Design review of a minibinder against Streptomyces ferredoxin

Target, a ferredoxin from Streptomyces: MAETTTPTDVPTGALPLPLPALGMLSDAHRRGSRCAWCSTALTAETAVDAGERTAEDGGQLFPRGCRRCAAVAAYRLLQQHAPACDVCKVSAACPTAVAAVRLMREGGL

Starting binder: NLLRSKRFRREMTDEVVSILSKMSGEAEEIRKELESALERAKDSEEDTGLAVIFNIVHKFAKKKSKKEIEKAQDKVLEAYKRLA

Predicted structure:
């Protein structure tokens, strides 16, 4: 049984957000300099990390989004996650769900 | 945490019951489960309201398609934002 004081899997702030089903992303999207969804230019203060991942061509992606688009993506993640997650069925404190709601709130949802 | 507001819990419960009873027809059972769940979640350090409600949605709409469940969740979110 896990520890009784704190969860060991608390998100580090890089919630892996579902990206658009695009066959390709530009170099700017791969580097995270533009929002993966609306392509607006991002600053360090506005960017939300969408989770590093590996592309089909083997290249590493560092996608980011603006707060609004990240909030929408976090909502979609919550929709997909809750039915498949046994923790969410018995607890309102699932780290993934908490992180998603936090991003939604920060982006105006 | 919006769930600290008794008025928010009541109004949000009314909205969710309205949405889910159209899908399952069990308005009284939905209300009872939701009132209990929101009461338990009101003291959370995080705003867990949507997650709590989505668990209830899945419990009472499990026979519905993924698209129907997602539509219900969208309506819940819109109500949550309106009442917040």
């Amino acid at each position: 049984m896990a520890e009784t004081t704190t969860p060991t899997d608390v998100p580090t702030g890089a919630l892996p957000l579902p990206l658009p089903a695009l066959g390709m992303l530009s170099d700017a999207h791969r580097r995270g300099s533009r929002c993966a969804w609306c392509s607006t230019a991002l600053t360090a203060e506005t960017a939300v990390d969408a989770g590093e991942r590996t592309a089909e061509d083997g290249g590493q992606l560092f996608p980011r989004g603006c707060r609004r688009c990240a909030a929408v993506a976090a909502y979609r993640l919550l929709q997909q996650h809750a039915p498949a997650c046994d923790v969410c069925k018995v607890s309102a404190a699932c780290p993934t769900a908490v992180a998603a709601v936090r991003l939604m709130r920060e982006g105006g949802l | 945490n919006l769930l600290r507001s008794k008025r928010f819990r009541r109004e949000m419960t009314d909205e969710v019951v309205s949405i889910l009873s159209k899908m399952s027809g069990e308005a009284e059972e939905i209300r009872k489960e939701l009132e209990s769940a929101l009461e338990r979640a009101k003291d959370s350090e995080e705003d867990t309201g949507l997650a709590v409600i989505f668990n209830i949605v899945h419990k009472f709409a499990k026979k519905k398609s993924k698209k129907e469940i997602e539509k219900a969740q969208d309506k819940v979110l819109e109500a949550y934002k309106r009442l917040a």

All structures and effects on binding described here are computed predictions rather than measurements.

1. The first candidate makes the swap V52H in helix 3 of the binder, where valine rests against target A92. V52H is predicted to leave the binder's hold tighter than at the start, so this becomes the template, the design on which further swaps are made. The histidine lies against target S91 and hydrogen-bonds to the backbone of C88 and S91. Pairing with those backbone groups probably explains the gain.

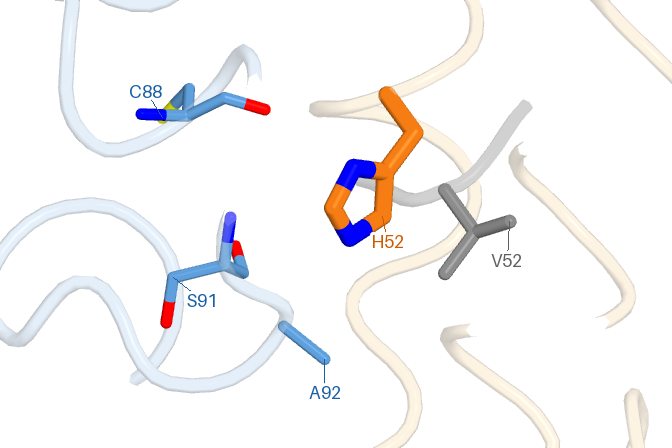
V52H beside target C88, S91 and A92, with the old side chain in gray, the new one in orange and target residues in blue. Each close-up shows one of several predicted models, with close polar atoms joined by dashes; only those that persist from model to model count as bonds in the text.

2. F54W enlarges a helix 3 ring that sits against target Y75, L78 and Q79. After this swap, the binder is expected to lose affinity relative to the template. Tryptophan keeps Y75 and L78 but gives up Q79, and binder H52 loses its bond to target S91. The larger ring may fit less neatly and disturb its neighbours.

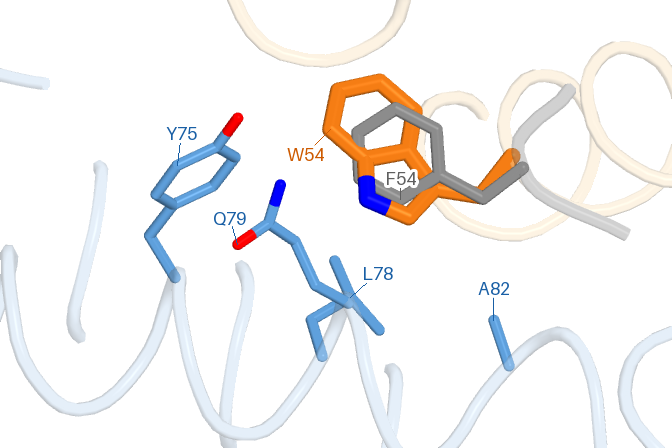
F54W beside target Y75, L78, Q79 and A82.

3. A41F/E46Y/E70V changes three parts of the binder. A41 in helix 2 grazes target A92, and E70 in helix 4 grazes Q79. Loop residue E46 lies on target V98 and R102, forming salt bridges with R102 and R105. Judged against the template, the modelled hold is firmer, and all three swaps carry forward. F41 covers target V90, S91 and A92, Y46 meets A92, A93 and V98, and V70 stays marginal. Binder D47 takes over the bridge to R105. Better coverage of the target loop is a plausible cause, though no swap is isolated.

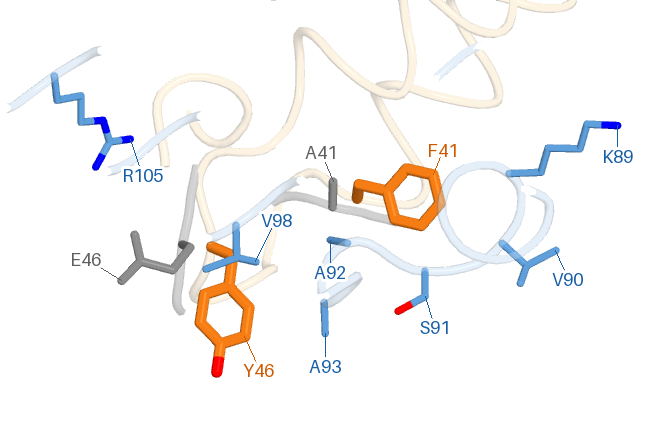
E46Y and A41F with target V90, S91, A92, A93, V98 and R105.

4. Y46W/N55V/D74W replaces the loop tyrosine on target A92, A93 and V98, a helix 3 asparagine hydrogen-bonded to the target A82 backbone, and a helix 4 aspartate hydrogen-bonded to target Y75 and Q79. For predicted binding, the combination is very harmful. No reliable bound arrangement emerges, so lost polar bonds and excess bulk remain only suspects.

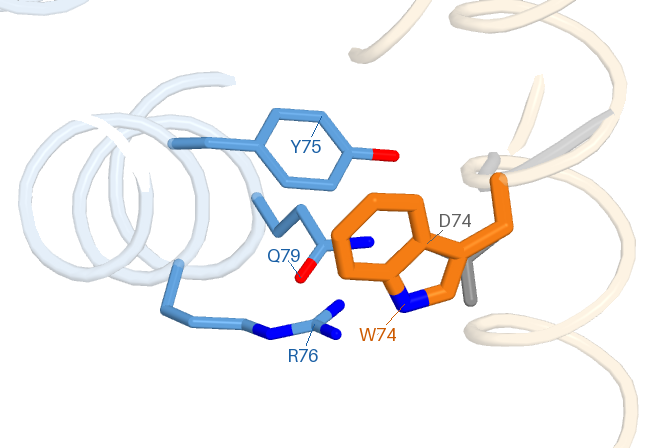
D74W laid onto the template's pose, near target Y75, R76 and Q79.

5. L77F alters a helix 4 leucine that leans on target Y75. The swap leaves the computed hold about as it was, and the template keeps leucine. Phenylalanine retains Y75 and also reaches target M104 and L109, but hydrogen bonds from binder Q73 to target Q79 and from the binder D74 backbone to Y75 disappear. The gains and losses may cancel.

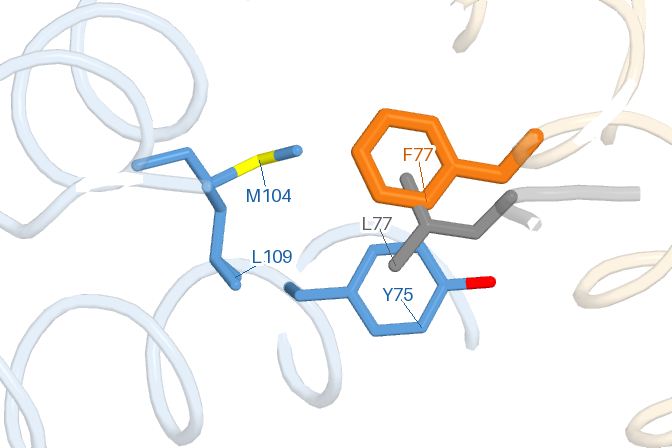
L77F beside target Y75, M104 and L109.

6. T48I replaces a binder loop threonine that hydrogen-bonds to the target A92 backbone and nestles against A97 and V98. After T48I, the binder is predicted to show a large loss in affinity relative to the template. Isoleucine touches the same residues but has no hydroxyl to make the bond, and binder H52 slips off A92. Nonpolar contact seems a poor substitute for that hydrogen bond.

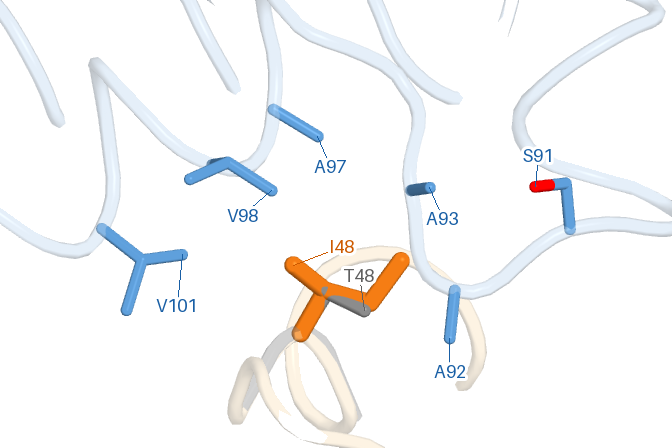
T48I among target A92, A93, A97 and V98.

7. D47W/H52I/N55I changes the loop aspartate that pairs with target R105, along with two helix 3 residues. H52 bonds to the target C88 backbone and touches A92, while N55 bonds to the A82 backbone. Judged against the template, this candidate's predicted hold is far looser. W47 lies on target V101 and R105, I55 meets A82, C88 and K89, and I52 only skims C88. Trading polar partners for nonpolar contact is the likely cost, though each swap's share is unknown.

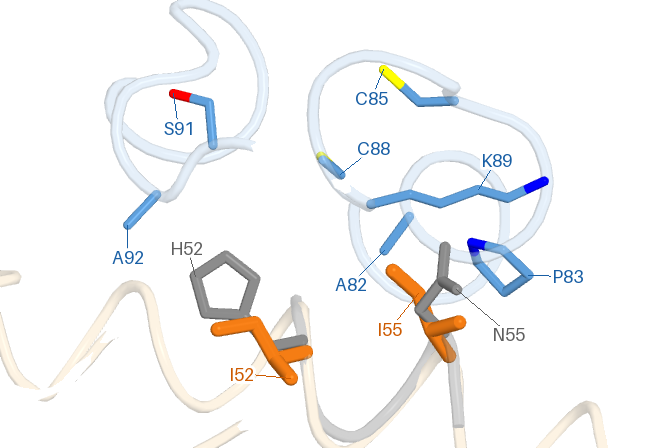
N55I and H52I with target A82, C88, K89 and A92.

8. H52N/N55I/D74Y replaces the same helix 3 partners of the target C88 and A82 backbone, plus the aspartate bonded to target Y75 and Q79. For modelled binding, these swaps are severely damaging. The binder shifts, with N52 against target A92, I55 against C88, and Y74 hardly reaching Y75 and L109. Binder L77 also leaves Y75. None of the new residues restores the old hydrogen bonds, which may have helped position the binder.

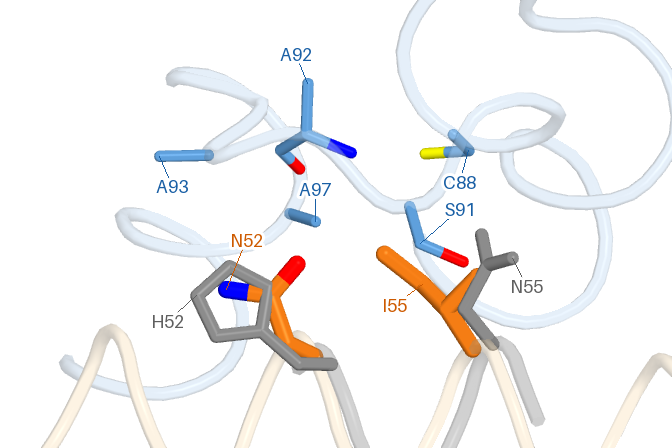
N55I and H52N near target C88, S91 and A92, with the old binder laid onto the new pose.

9. K81R changes a lysine late in helix 4 that contacts target L109. It leaves the expected hold essentially level with the template's and is not adopted. Arginine keeps L109 and adds a hydrogen bond to the target G108 backbone. At this edge of the interface, competition from water may make such a bond worth little.

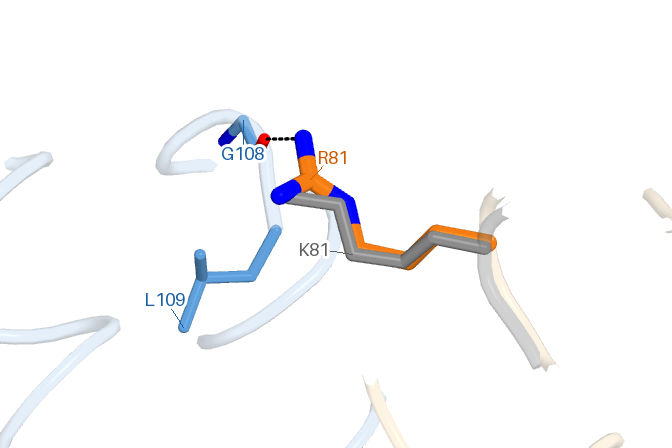
K81R beside target G108 and L109.

10. F41I/A51Q/D74F replaces the ring covering target V90, S91 and A92, a helix 3 alanine in faint contact with target L78, A82, C88 and A97, and the aspartate bonded to Y75 and Q79. After these swaps, computed affinity falls far below the template's. The binder cannot be placed with confidence. Crowding at position 51, a smaller side chain at 41 and lost bonds at 74 could all contribute.

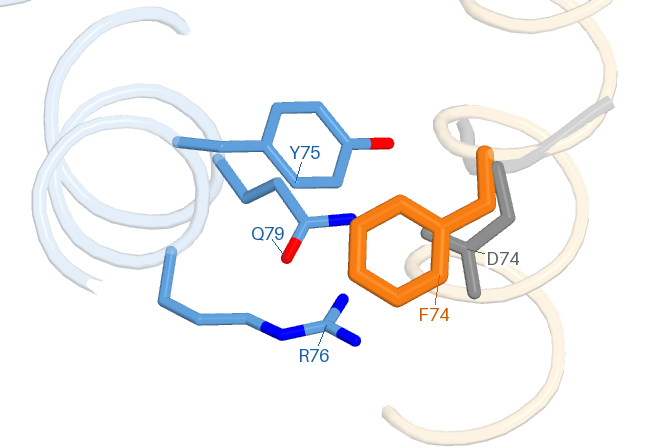
D74F superimposed on the template's pose, near target Y75, R76 and Q79.

11. L77V shortens the helix 4 side chain resting on target Y75. Judged against the template, the variant's predicted hold is much looser. Valine still touches Y75, but binder F54 no longer does. Since leucine and phenylalanine perform alike, position 77 may need enough reach to support the packing around this tyrosine. Valine's lower preference for helices could add to the penalty.

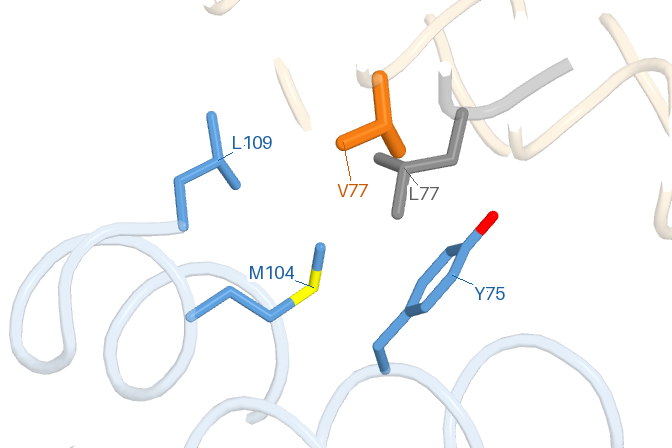
L77V beside target Y75, M104 and L109.

12. Y46I/T48V/V70S changes the loop tyrosine on target A92, A93 and V98, the threonine bonded to the A92 backbone, and the helix 4 valine that brushes target Q79. For predicted binding, the set is strongly detrimental. S70 gains a hydrogen bond to Q79, but I46 keeps only V98, and V48 touches target A92, A97 and V98 without the backbone bond. The parallel with T48I points to the missing hydroxyl, although position 46 may share the blame.

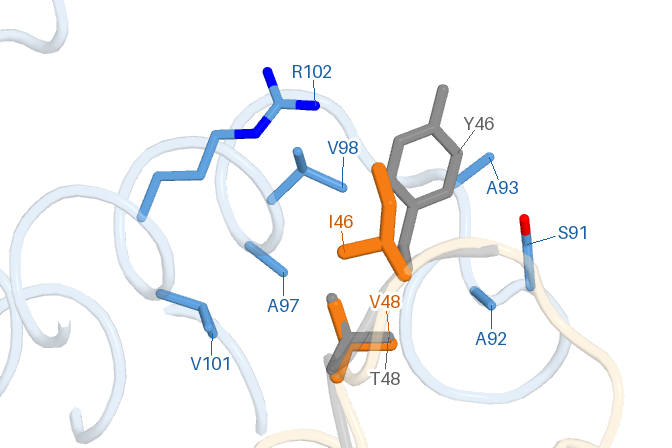
T48V and Y46I with target A92, A93, A97 and V98.

13. Y46E/N55S/L77F replaces the tyrosine on target A92, A93 and V98, the asparagine bonded to the target A82 backbone, and the leucine on target Y75. Together the swaps leave the modelled hold tighter, and this candidate becomes the template. E46 and S55 preserve their predecessors' contacts, F77 adds target M104 and L109, and binder L50 settles on target L78. L77F alone is about neutral, so the gain presumably involves the other swaps or their combination with it.

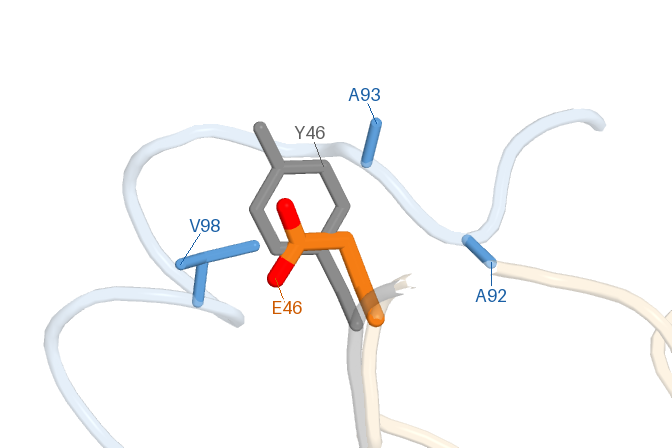
Y46E beside target A92, A93 and V98.

14. K81R returns on the new template, where the lysine only brushes target L109. After the swap, the binder is predicted to show rough parity in affinity with the template, and lysine stays. Arginine again meets L109 and bonds to the target G108 backbone, supporting the idea that this peripheral bond adds little.

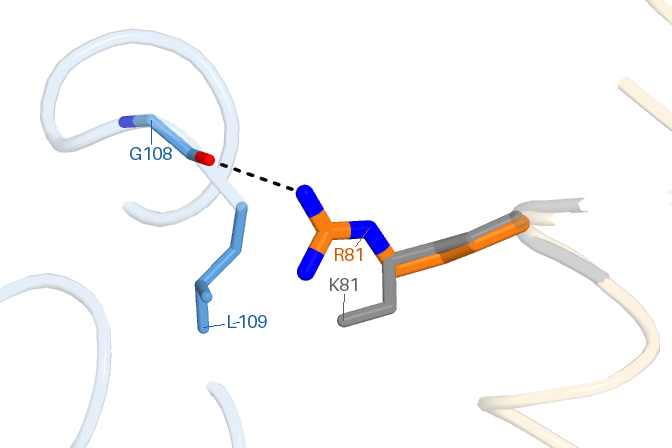
K81R with target G108 and L109.

15. S36E puts a negative charge on helix 2, at a serine with no consistent target contact. Judged against the template, the computed hold is neither appreciably firmer nor looser, and the swap is dropped. Glutamate finds no lasting partner either, probably because the position lies outside the interface.

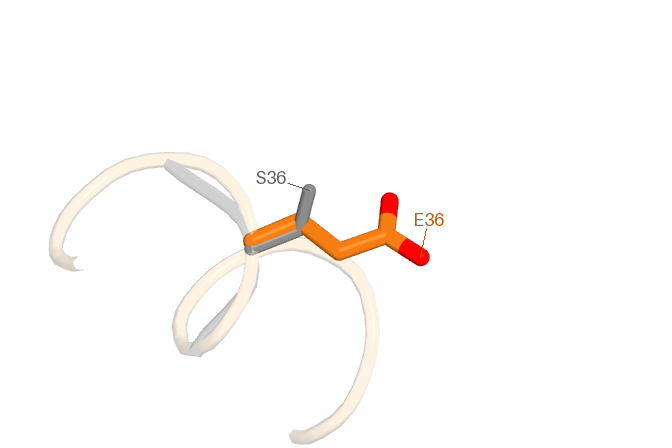
S36E, with no target residue close enough to be drawn.

16. A51Y/H58F/D74E alters the alanine close to target L78, A82 and A97, the helix 3 histidine on target P83, and D74, which now has a salt bridge to target R76 besides its bonds to Y75 and Q79. For expected binding, the combination is very harmful. No dependable complex is predicted. Tyrosine may be too large for the space at 51, as glutamine may be, but neither is tested alone.

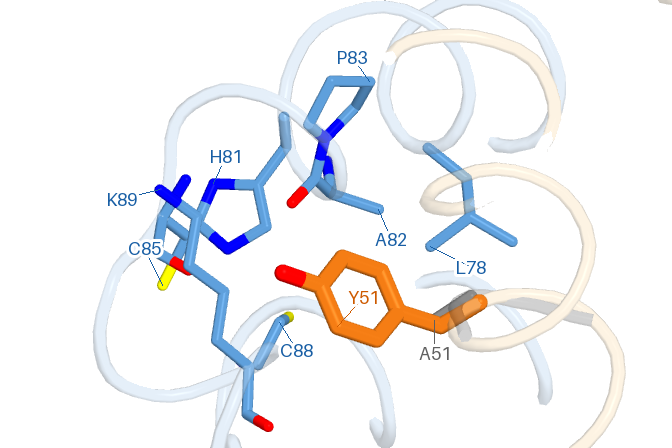
A51Y laid onto the template's pose, among target L78, H81, A82, P83 and C88.

17. E46L replaces the loop glutamate lying across target A92, A93 and V98. It leaves the predicted hold looser than the template's. The binder moves, leucine meets target R105 instead, and binder F41 comes away from target V90, S91 and A92. Glutamate and tyrosine both have polar tips, which may help this loop sit in a way that keeps F41 engaged.

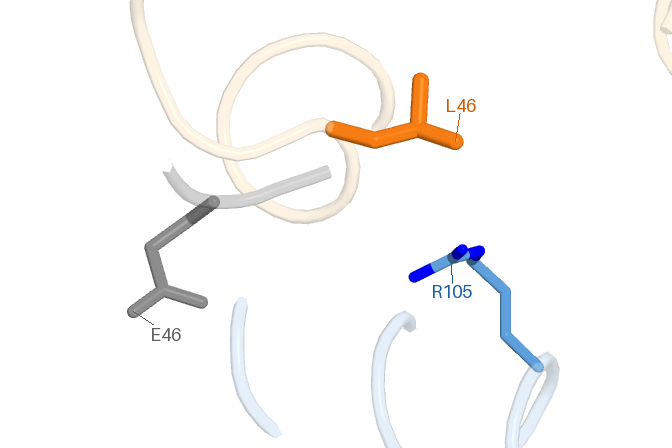
E46L near target R105, with the old binder laid onto the new pose.

18. H52D/V70Y/F77V changes the histidine bonded to the target C88 backbone, the valine skimming target R76 and Q79, and the ring on target Y75, M104 and L109. After these swaps, the binder is expected to show a steep loss in affinity relative to the template. Its placement is too uncertain to read contacts from. The earlier L77V result makes valine a suspect, without clearing the other swaps.

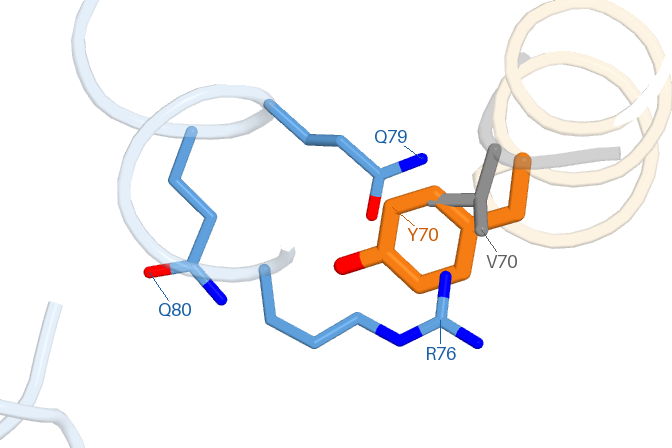
V70Y superimposed on the template's pose, near target R76, Q79 and Q80.

The best design overall is candidate 13. It differs from the start by A41F/V52H/N55S/E70V/L77F, has a confidently modelled interface, and is predicted to bind far better than the starting binder.

Final binder: NLLRSKRFRREMTDEVVSILSKMSGEAEEIRKELESALERFKDSEEDTGLAHIFSIVHKFAKKKSKKEIVKAQDKVFEAYKRLA

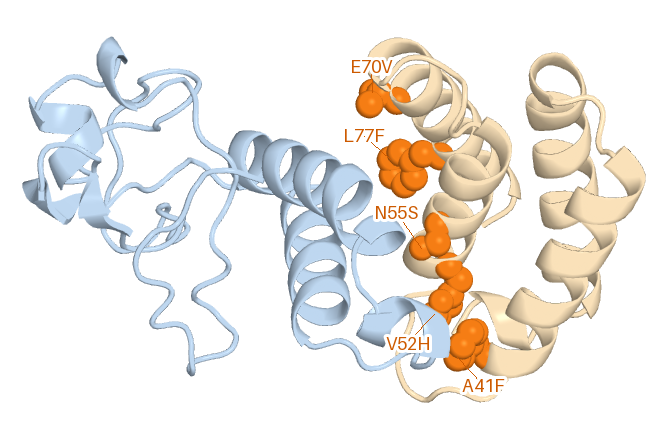
The whole final complex, with the target in pale blue, the binder in pale orange and side chains that differ from the start as orange spheres.

Against this target, the predictions favor polar side chains that pair with its exposed backbone. Binder T48 bonds to target A92, H52 to C88, and serine or asparagine at 55 to A82. Single swaps support the choices at 48 and 52. The case is less direct for position 55, for D47 opposite target R105, and for D74 opposite target Y75, R76 and Q79, because these change only alongside other positions.

Around those bonds, the predictions favor nonpolar side chains of suitable size. Binder F41 covers the target from V90 to A92, F54 sits on Y75, L78 and Q79, and phenylalanine or leucine at 77 rests on Y75. Glutamate or tyrosine at binder position 46 suits the target's A92, A93 and V98 patch. S36E and K81R offer no evident benefit.

The swaps to avoid, on these predictions, are those that remove the hydroxyl at 48, enlarge 54 to tryptophan, shorten 77 to valine or put leucine at 46. Enlarging A51, replacing D74 and making 55 nonpolar also deserve caution, since every combination containing one of them is predicted to bind far more weakly.